# Nanobody mutations against a bacterial GIY-YIG nuclease family protein

Target, a bacterial GIY-YIG nuclease family protein: MKEHRYFVYILTNAGRTVLYTGVTNDLARRLQEHAGGTHDGFTKKYRVRHLLYYEEFGWIQEAIAREKQIKSWPRRRKEALVGSVNPGWVFLEGSFRNVIPGDKP

Starting binder, a nanobody (VHH): EVQLLESGGGEVQPGGSLRLSCAASGFTISEYSMHWYRQAPGKQREWVSTILINGRTHYAESVKGRFTISRDNAKNTLYLQMSSLRAEDTAVYYCARDDDDEDGPDVWGQGTLVTVKP

Co-folded model of the target and the binder:
């Protein structure tokens, strides 16, 4: 039986001028949808498709609560979160081979 | 009041260099991500470069290797050093402060014109 996984993630555009927080049960598919210019008006309008950050959850309610928490933050707090594990703000989708990266230390 | 004022634009020959300045008032520049944009005649405004709060810098592919963004926190000023200028770099250049994560920059300067003569 396949375990359910949920992801809270932060996307940006090429300029890192826009940050979009979302939640999904399939991060790889969601990244393809954003890259393909789907009908999501906000992310399509601003070309927001590059992955900066994600967190994994086993329970959807925790992921939703975390997404709401991060969305409520001012930009500088979101920048601090991203920088804590991705200080270069490098785009992660190009090296994303599995649905979920391995465990963190 | 929060303001950004660009300066340093002008006419330059291809291959030349210019340094743009953006003086910030009413806020501390190092507490925000700061950006340069440009708008050529008849075109949409486009992103040029970013310096994040942590100091990391990023560039559009069209300017990478030729432009350098920096800031001087003591002078509360953002800079764009431009070198190896080309005709396609002709545009009005804008600095911008980013405090909003879903609508892009919230404060814009009035712009400074850079003209690279053919």
């Amino acid at each position: 039986m396949k375990e359910h996984r949920y992801f809270v993630y932060i996307l940006t555009n090429a300029g890192r001028t826009v940050l979009y927080t979302g939640v999904t049960n399939d991060l790889a598919r969601r990244l393809q949808e954003h890259a393909g210019g789907t009908h999501d008006g906000f992310t399509k309008k601003y070309r927001v498709r590059h992955l900066l950050y994600y967190e994994e959850f086993g329970w959807i309610q925790e992921a939703i609560a975390r997404e709401k928490q991060i969305k409520s933050w001012p930009r500088r707090r979101k920048e601090a979160l991203v920088g804590s594990v991705n200080p270069g703000w490098v785009f992660l989708e190009g090296s994303f081979r599995n649905v979920i990266p391995g465990d963190k230390p | 009041e929060v303001q950004l004022l660009e300066s340093g634009g002008g006419e330059v020959q291809p291959g030349g260099s210019l340094r743009l300045s953006c003086a910030a008032s009413g806020f501390t520049i190092s507490e925000y991500s700061m950006h340069w944009y440009r708008q050529a005649p008849g075109k949409q405004r486009e992103w040029v470069s970013t310096i994040l709060i942590n100091g990391r810098t990023h560039y559009a592919e069209s300017v990478k290797g030729r432009f350098t963004i920096s800031r001087d926190n003591a002078k509360n000023t953002l800079y764009l050093q431009m070198s190896s200028l080309r005709a396609e770099d002709t545009a009005v250049y804008y600095c911008a402060r980013d405090d909003d994560d879903e609508d892009g920059p919230d404060v814009w300067g009035q712009g400074t014109l850079v003209t690279v003569k053919p």

The site combines the target's charged helical residues R75, R76, K78 and E79 with loops at A14–L19 and P87–W89. The binder meets it with all three complementarity-determining regions (CDRs) and framework residues Y37 and W47. Numbering runs sequentially along each chain and follows no antibody scheme.

Every structure, gain, loss and tie here is a computational estimate, not a measurement. Each round mutates the current lead, initially the starting nanobody.

## Round 1: S33A and I53A

Alanine replaces binder S33 in CDR1, which hydrogen-bonds to target E79, and I53 in CDR2, which rests against target R76 and E79. With both mutations, the binder likely ranks far below the current lead. No reliable complex emerges. Trimming both side chains may remove too much support against the helix.

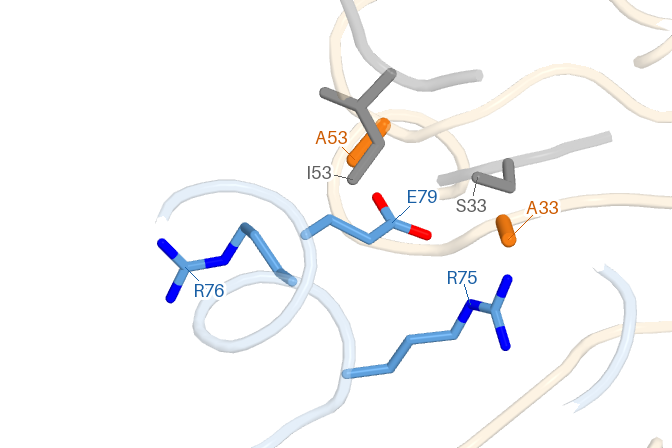
S33A and I53A near target R75, R76 and E79, with old side chains gray, new ones orange and target residues blue. Here and below, any dashes link polar atoms that lie close in one sampled model; the text counts only contacts that most of the models share.

## Round 2: S33T and D98N

Binder S33, bonded to target E79, gains a methyl group, while D98 in CDR3, salt-bridged to target R75, loses its charge. In predicted binding against the current lead, the advantage goes to the variant. Both mutations carry forward.

T33 keeps the bond to E79, although the binder's I53 backbone loses its own. N98 still lies against R75 and hydrogen-bonds to the target's T17 backbone. An amide can donate hydrogen bonds, which may suit this spot, but either mutation could supply the gain.

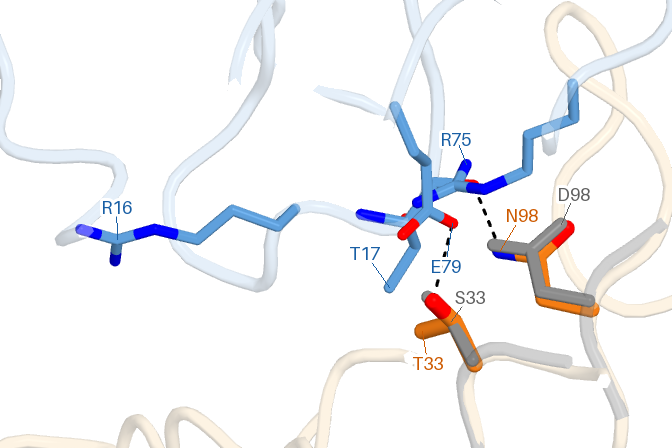
S33T and D98N with target R16, T17, R75 and E79.

## Round 3: R56V and N98E

Binder R56 in CDR2, lying against target G88, becomes valine, and N98, contacting target T17 and R75, becomes glutamate. The predicted call: worse.

V56 keeps the G88 contact, and E98 trades the T17 backbone bond for an R75 salt bridge. Binder D101 loses its bonds to target L19 and K78, so a CDR3 rearrangement may outweigh the new charge pair.

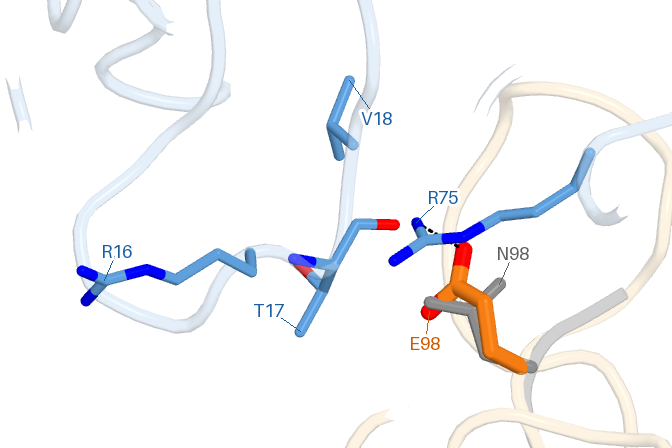
N98E with target R16, T17, V18 and R75.

## Round 4: I53E and G104E

Glutamate replaces binder I53, against target R76 and E79, and G104 in CDR3, which grazes target T17, V18 and Y46. With these mutations, the binder likely ranks far below the current lead. Its placement becomes uncertain. Repulsion from E79 or the loss of glycine's flexibility could be responsible.

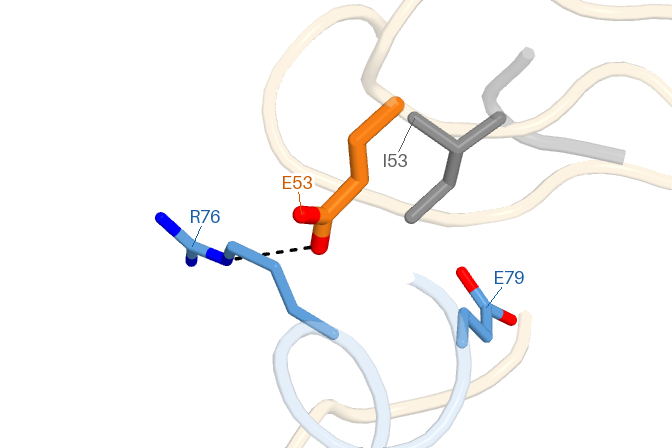
I53E beside target R76 and E79.

## Round 5: D101E

Binder D101 in CDR3 pairs backbone to backbone with target L19 and forms a salt bridge with target K78. Glutamate lengthens it by one carbon. Variant versus current lead in predicted binding: advantage to the lead.

E101 loses both partners and only brushes target R75, while binder D100 engages target P74 and R75. Since the charge is unchanged, the extra length probably unseats the loop.

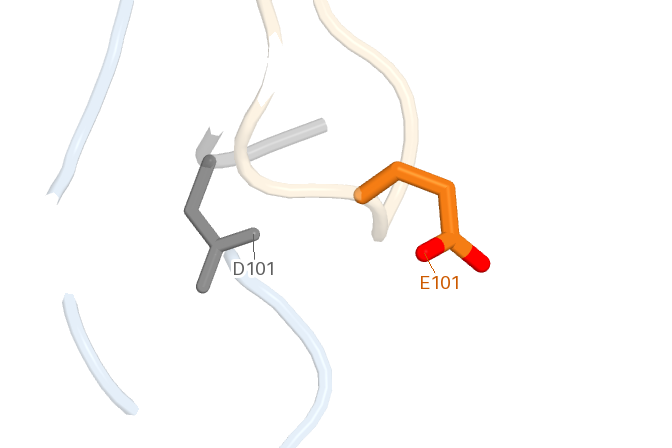
D101E, with the old binder laid onto the new pose.

## Round 6: H58E and D100N

Binder H58 in CDR2, hydrogen-bonded to target R16 and the G88 backbone, becomes glutamate. D100 in CDR3, in marginal contact with target T17 and R75, becomes asparagine. The computed call: about the same, so the current lead stays.

E58 forms a salt bridge with R16, and binder R56 takes over bonding to G88. These exchanges may roughly cancel the losses.

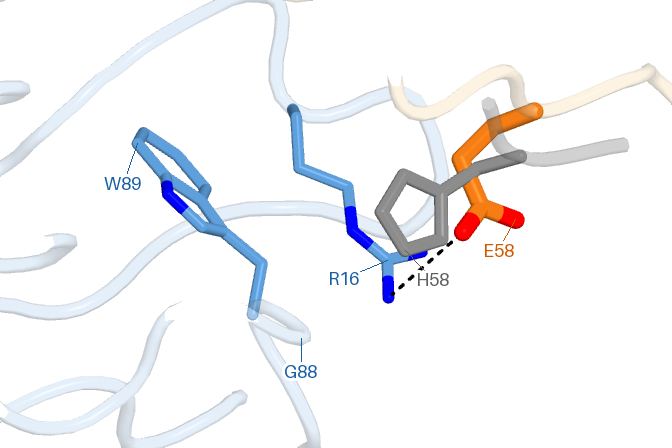
H58E with target R16, G88 and W89.

## Round 7: N54V

Valine replaces binder N54 in CDR2, which hydrogen-bonds to the target's P87 backbone. With N54V, the binder likely ranks below the current lead.

Valine's side chain cannot make that bond and only skims target E79. Binder R56 bonds to P87 instead, apparently without making up the difference.

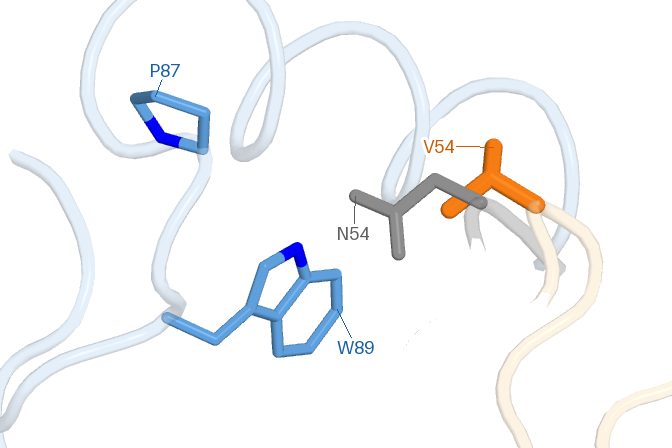
N54V near target P87 and W89.

## Round 8: H58Q and D99Y

Binder H58, bonded to target R16 and G88, becomes glutamine, and D99 in CDR3, grazing target R75, becomes tyrosine. In predicted binding, the current lead has a large advantage over the variant. No dependable arrangement is found, so contacts cannot show which mutation is responsible.

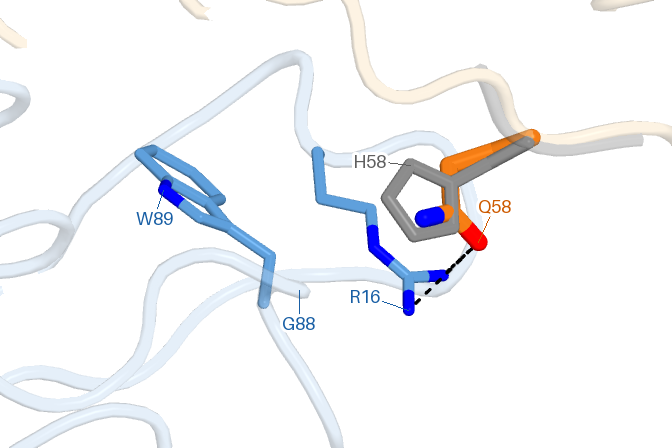
H58Q with target R16, G88 and W89.

## Round 9: R56L

Leucine replaces binder R56, whose long, charged side chain lies against target G88. The predicted call: better. R56L joins the current lead.

L56 keeps G88 and also reaches target W89, while binder W47 gains contact with target T17. Hydrophobic packing against the tryptophan plausibly explains the gain. The shorter valine in round 3 makes no such contact.

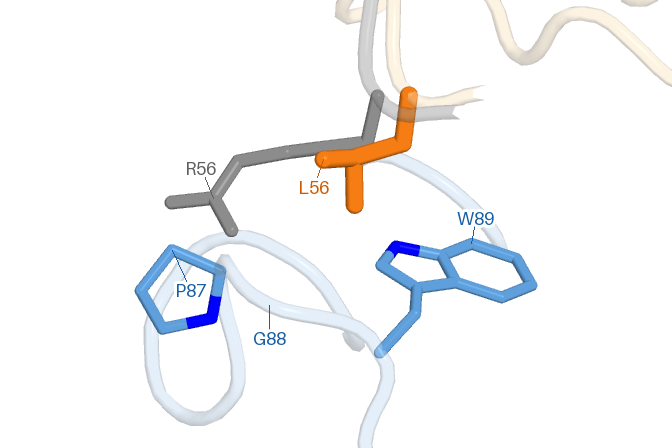
R56L with target P87, G88 and W89.

## Round 10: N98Q and D103Y

Binder N98, contacting target T17 and R75, lengthens to glutamine, and D103 in CDR3, at the edge of target Y46, becomes tyrosine. With this pair, the binder likely ranks far below the current lead.

Q98 retains the T17 backbone bond and R75 contact, Y103 stays peripheral, and binder W47 loses T17. These modest changes do not explain so large a drop.

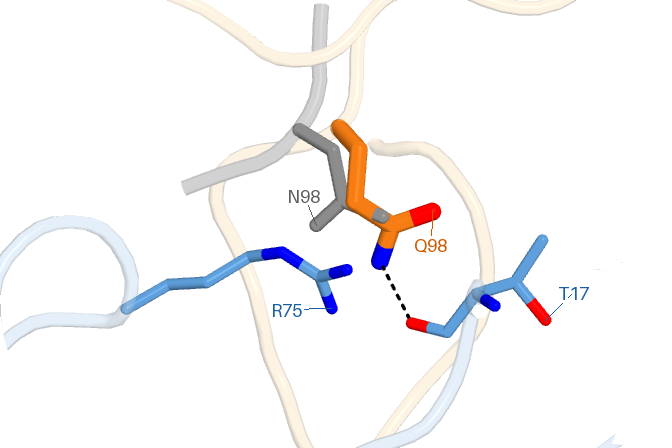
N98Q with target T17 and R75.

## Round 11: Y32L and T33R

In the binder's CDR1, Y32, resting on target R76, becomes leucine, and T33, bonded to target E79, becomes arginine. Variant versus current lead in modelled binding: a large advantage to the lead.

The complex cannot be modelled with confidence. Arginine might seem a match for E79, but it may be too bulky here, and the target's positive R75 and R76 are nearby. Losing the tyrosine ring could also matter.

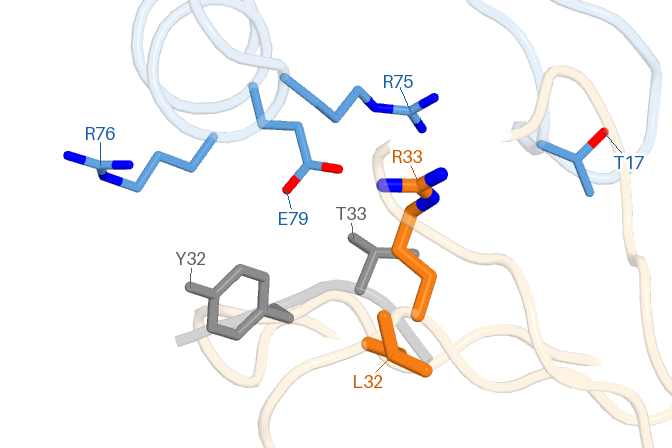
Y32L and T33R with target T17, R75, R76 and E79.

## Round 12: H58F and D101A

Binder H58, hydrogen-bonded to target R16, becomes phenylalanine, and D101, bonded to target L19 and K78, becomes alanine. The computed call: better. Both mutations carry forward.

F58 lies against R16. A101 gives up the salt bridge but keeps the L19 backbone bond and nestles against target R75 and K78, while binder E102 gains contact with target Y20. Fit may matter more than charge at 101, though neither mutation is tested alone.

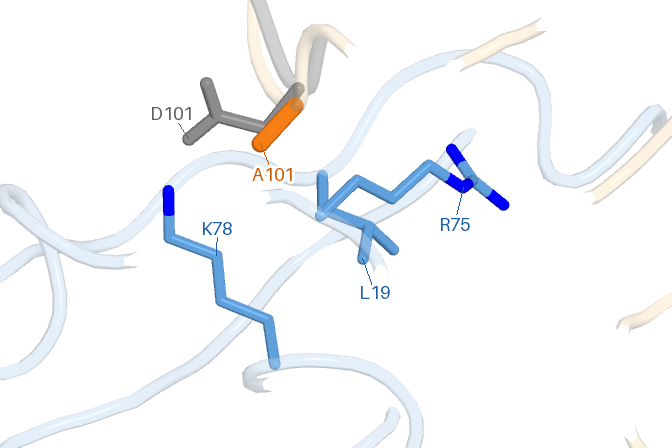
D101A with target L19, R75 and K78.

## Round 13: I53V and D103P

Binder I53, against target R76 and E79, shortens to valine. D103, whose backbone now hydrogen-bonds to target Y46, becomes proline. With these mutations, the binder likely ranks below the current lead.

Both new residues make only glancing contacts, and binder E102 loses a salt bridge to target K71. Valine may be too short, and proline, rigid and lacking a backbone NH, may distort CDR3.

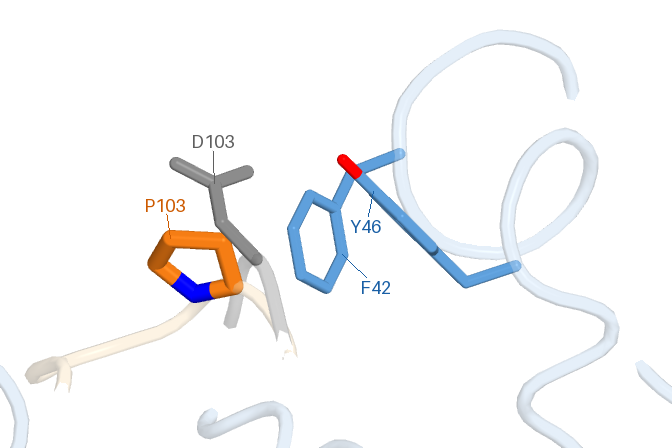
D103P near target F42 and Y46.

## Round 14: A101D and E102Y

Binder A101, contacting target L19, R75 and K78, reverts to aspartate, while E102, contacting target Y20 and K71, becomes tyrosine. In predicted binding, the advantage stays with the current lead.

D101 merely grazes target P74, and Y102 finds no lasting partner. The salt bridge to target R76 passes from binder D99 to D100. Earlier leads accommodate D101, so losing the glutamate may be what shifts the loop.

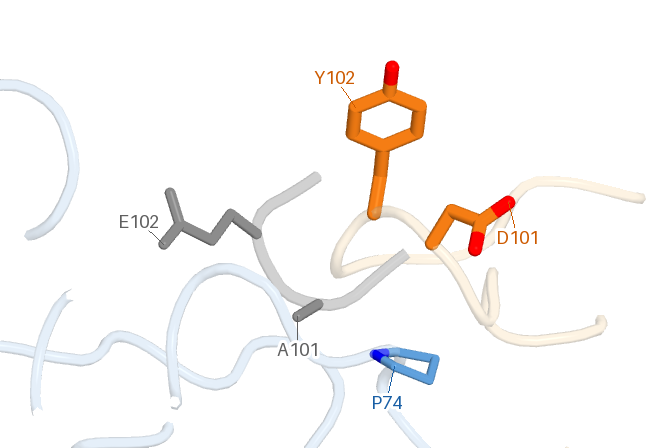
A101D and E102Y near target P74, with the old binder laid onto the new pose.

## Round 15: L52K

Lysine replaces binder L52 in CDR2, which sits against target W89. The predicted call: far worse.

The binder has no well-defined placement. Lysine probably puts a charge into a hydrophobic contact, close to the target's already positive R16 and R75.

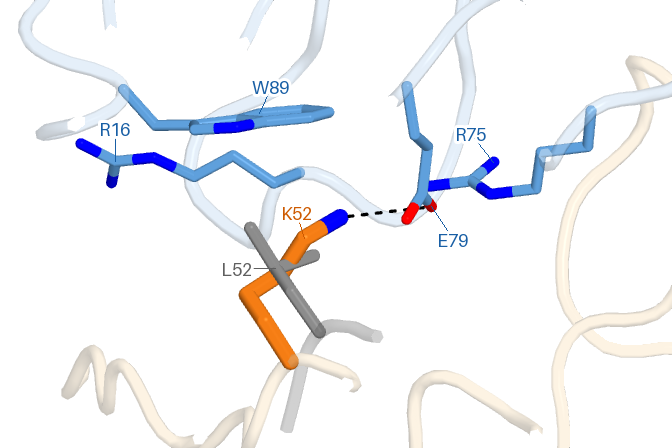
L52K with target R16, R75, E79 and W89.

## Round 16: F58Y

Binder F58, lying against target R16, gains a hydroxyl. With F58Y, the binder likely ranks alongside the current lead, which is kept.

Y58 preserves the R16 contact, suggesting that the hydroxyl adds little. Elsewhere, binder N54 and D99 gain bonds to the target backbone and W47 loses target A14, with no evident net effect.

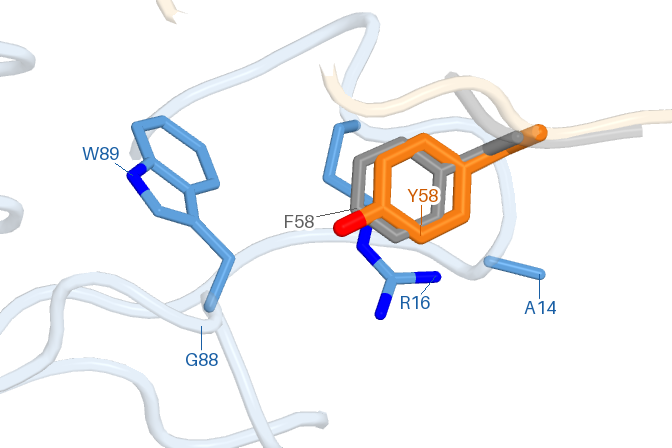
F58Y with target A14, R16, G88 and W89.

## Round 17: T33D and F58Q

Binder T33, contacting target R75 and E79, becomes aspartate, and F58, against target R16, becomes glutamine. Variant versus current lead in predicted binding: a large advantage to the lead.

No trustworthy pose emerges. Aspartate may repel E79. Glutamine at 58 also features in round 8's steep drop, but both times it has a companion mutation.

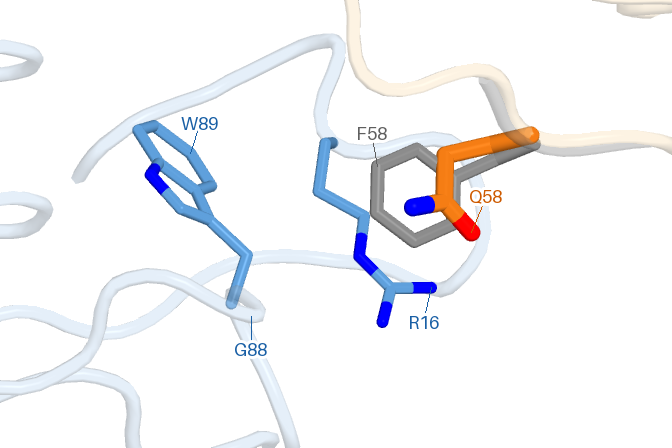
F58Q near target R16, G88 and W89, with the variant laid onto the earlier design's pose.

## Round 18: D99L

Leucine replaces binder D99, which now forms a salt bridge with target R76. The computed call: worse.

L99 only brushes target R75, and binder W47 loses target T17. The missing charge pair is the likely cost.

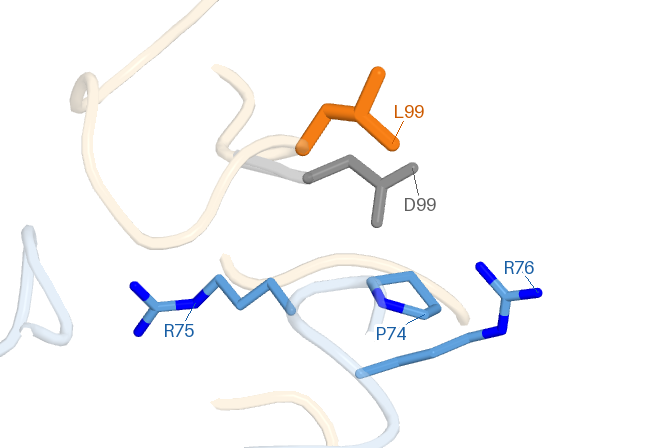
D99L with target P74, R75 and R76.

## The resulting design

The best design is the round 12 lead, carrying S33T, R56L, H58F, D98N and D101A. It is predicted to rank far above the start, with a confidently modelled interface.

Its sequence: EVQLLESGGGEVQPGGSLRLSCAASGFTISEYTMHWYRQAPGKQREWVSTILINGLTFYAESVKGRFTISRDNAKNTLYLQMSSLRAEDTAVYYCARNDDAEDGPDVWGQGTLVTVKP

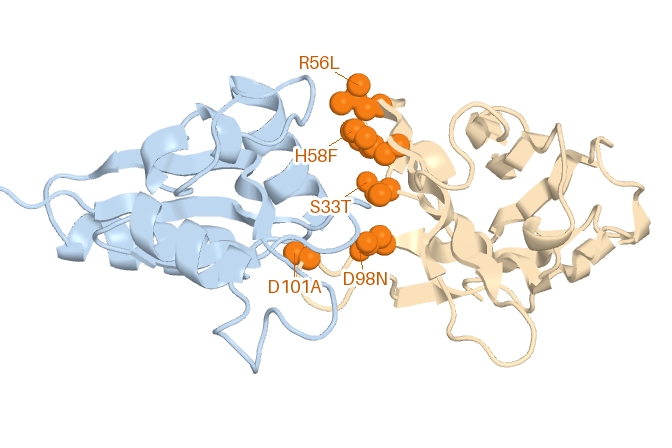
The whole final complex, with the target pale blue, the binder pale orange and side chains that differ from the start as orange spheres.

## What this target wants from a binder

At the target's loops, the predictions favor leucines at binder 52 and 56 against target W89, each supported by a single mutation. Phenylalanine or tyrosine at binder 58 suits target R16, though a ring may not be essential, since a glutamate variant ties with histidine. Binder H35, W47 and T50, never varied, cover target A14, G15 and T17.

At the helical surface, they favor a small hydroxyl residue at binder 33 for target E79, flanked by binder Y32 and I53, though this evidence comes from paired mutations. At binder 54, asparagine is preferred to valine, even though its hydrogen bond is absent from the final model.

In CDR3, the favored arrangement has N98 and a compact A101 bonding to the target backbone at T17 and L19. Acids at binder 99 and 102 pair with target R76 and K71, and the D103 backbone bonds to target Y46.

The predictions argue against lysine at binder 52, leucine at 99 and glutamate at 101. Less certainly, they disfavor charges or smaller side chains at 33 and 53, glutamine at 58, longer side chains at 98, and proline or tyrosine at 103. Although the site is rich in positive charge, a salt bridge appears to help only where the side chain also fits the loop's position.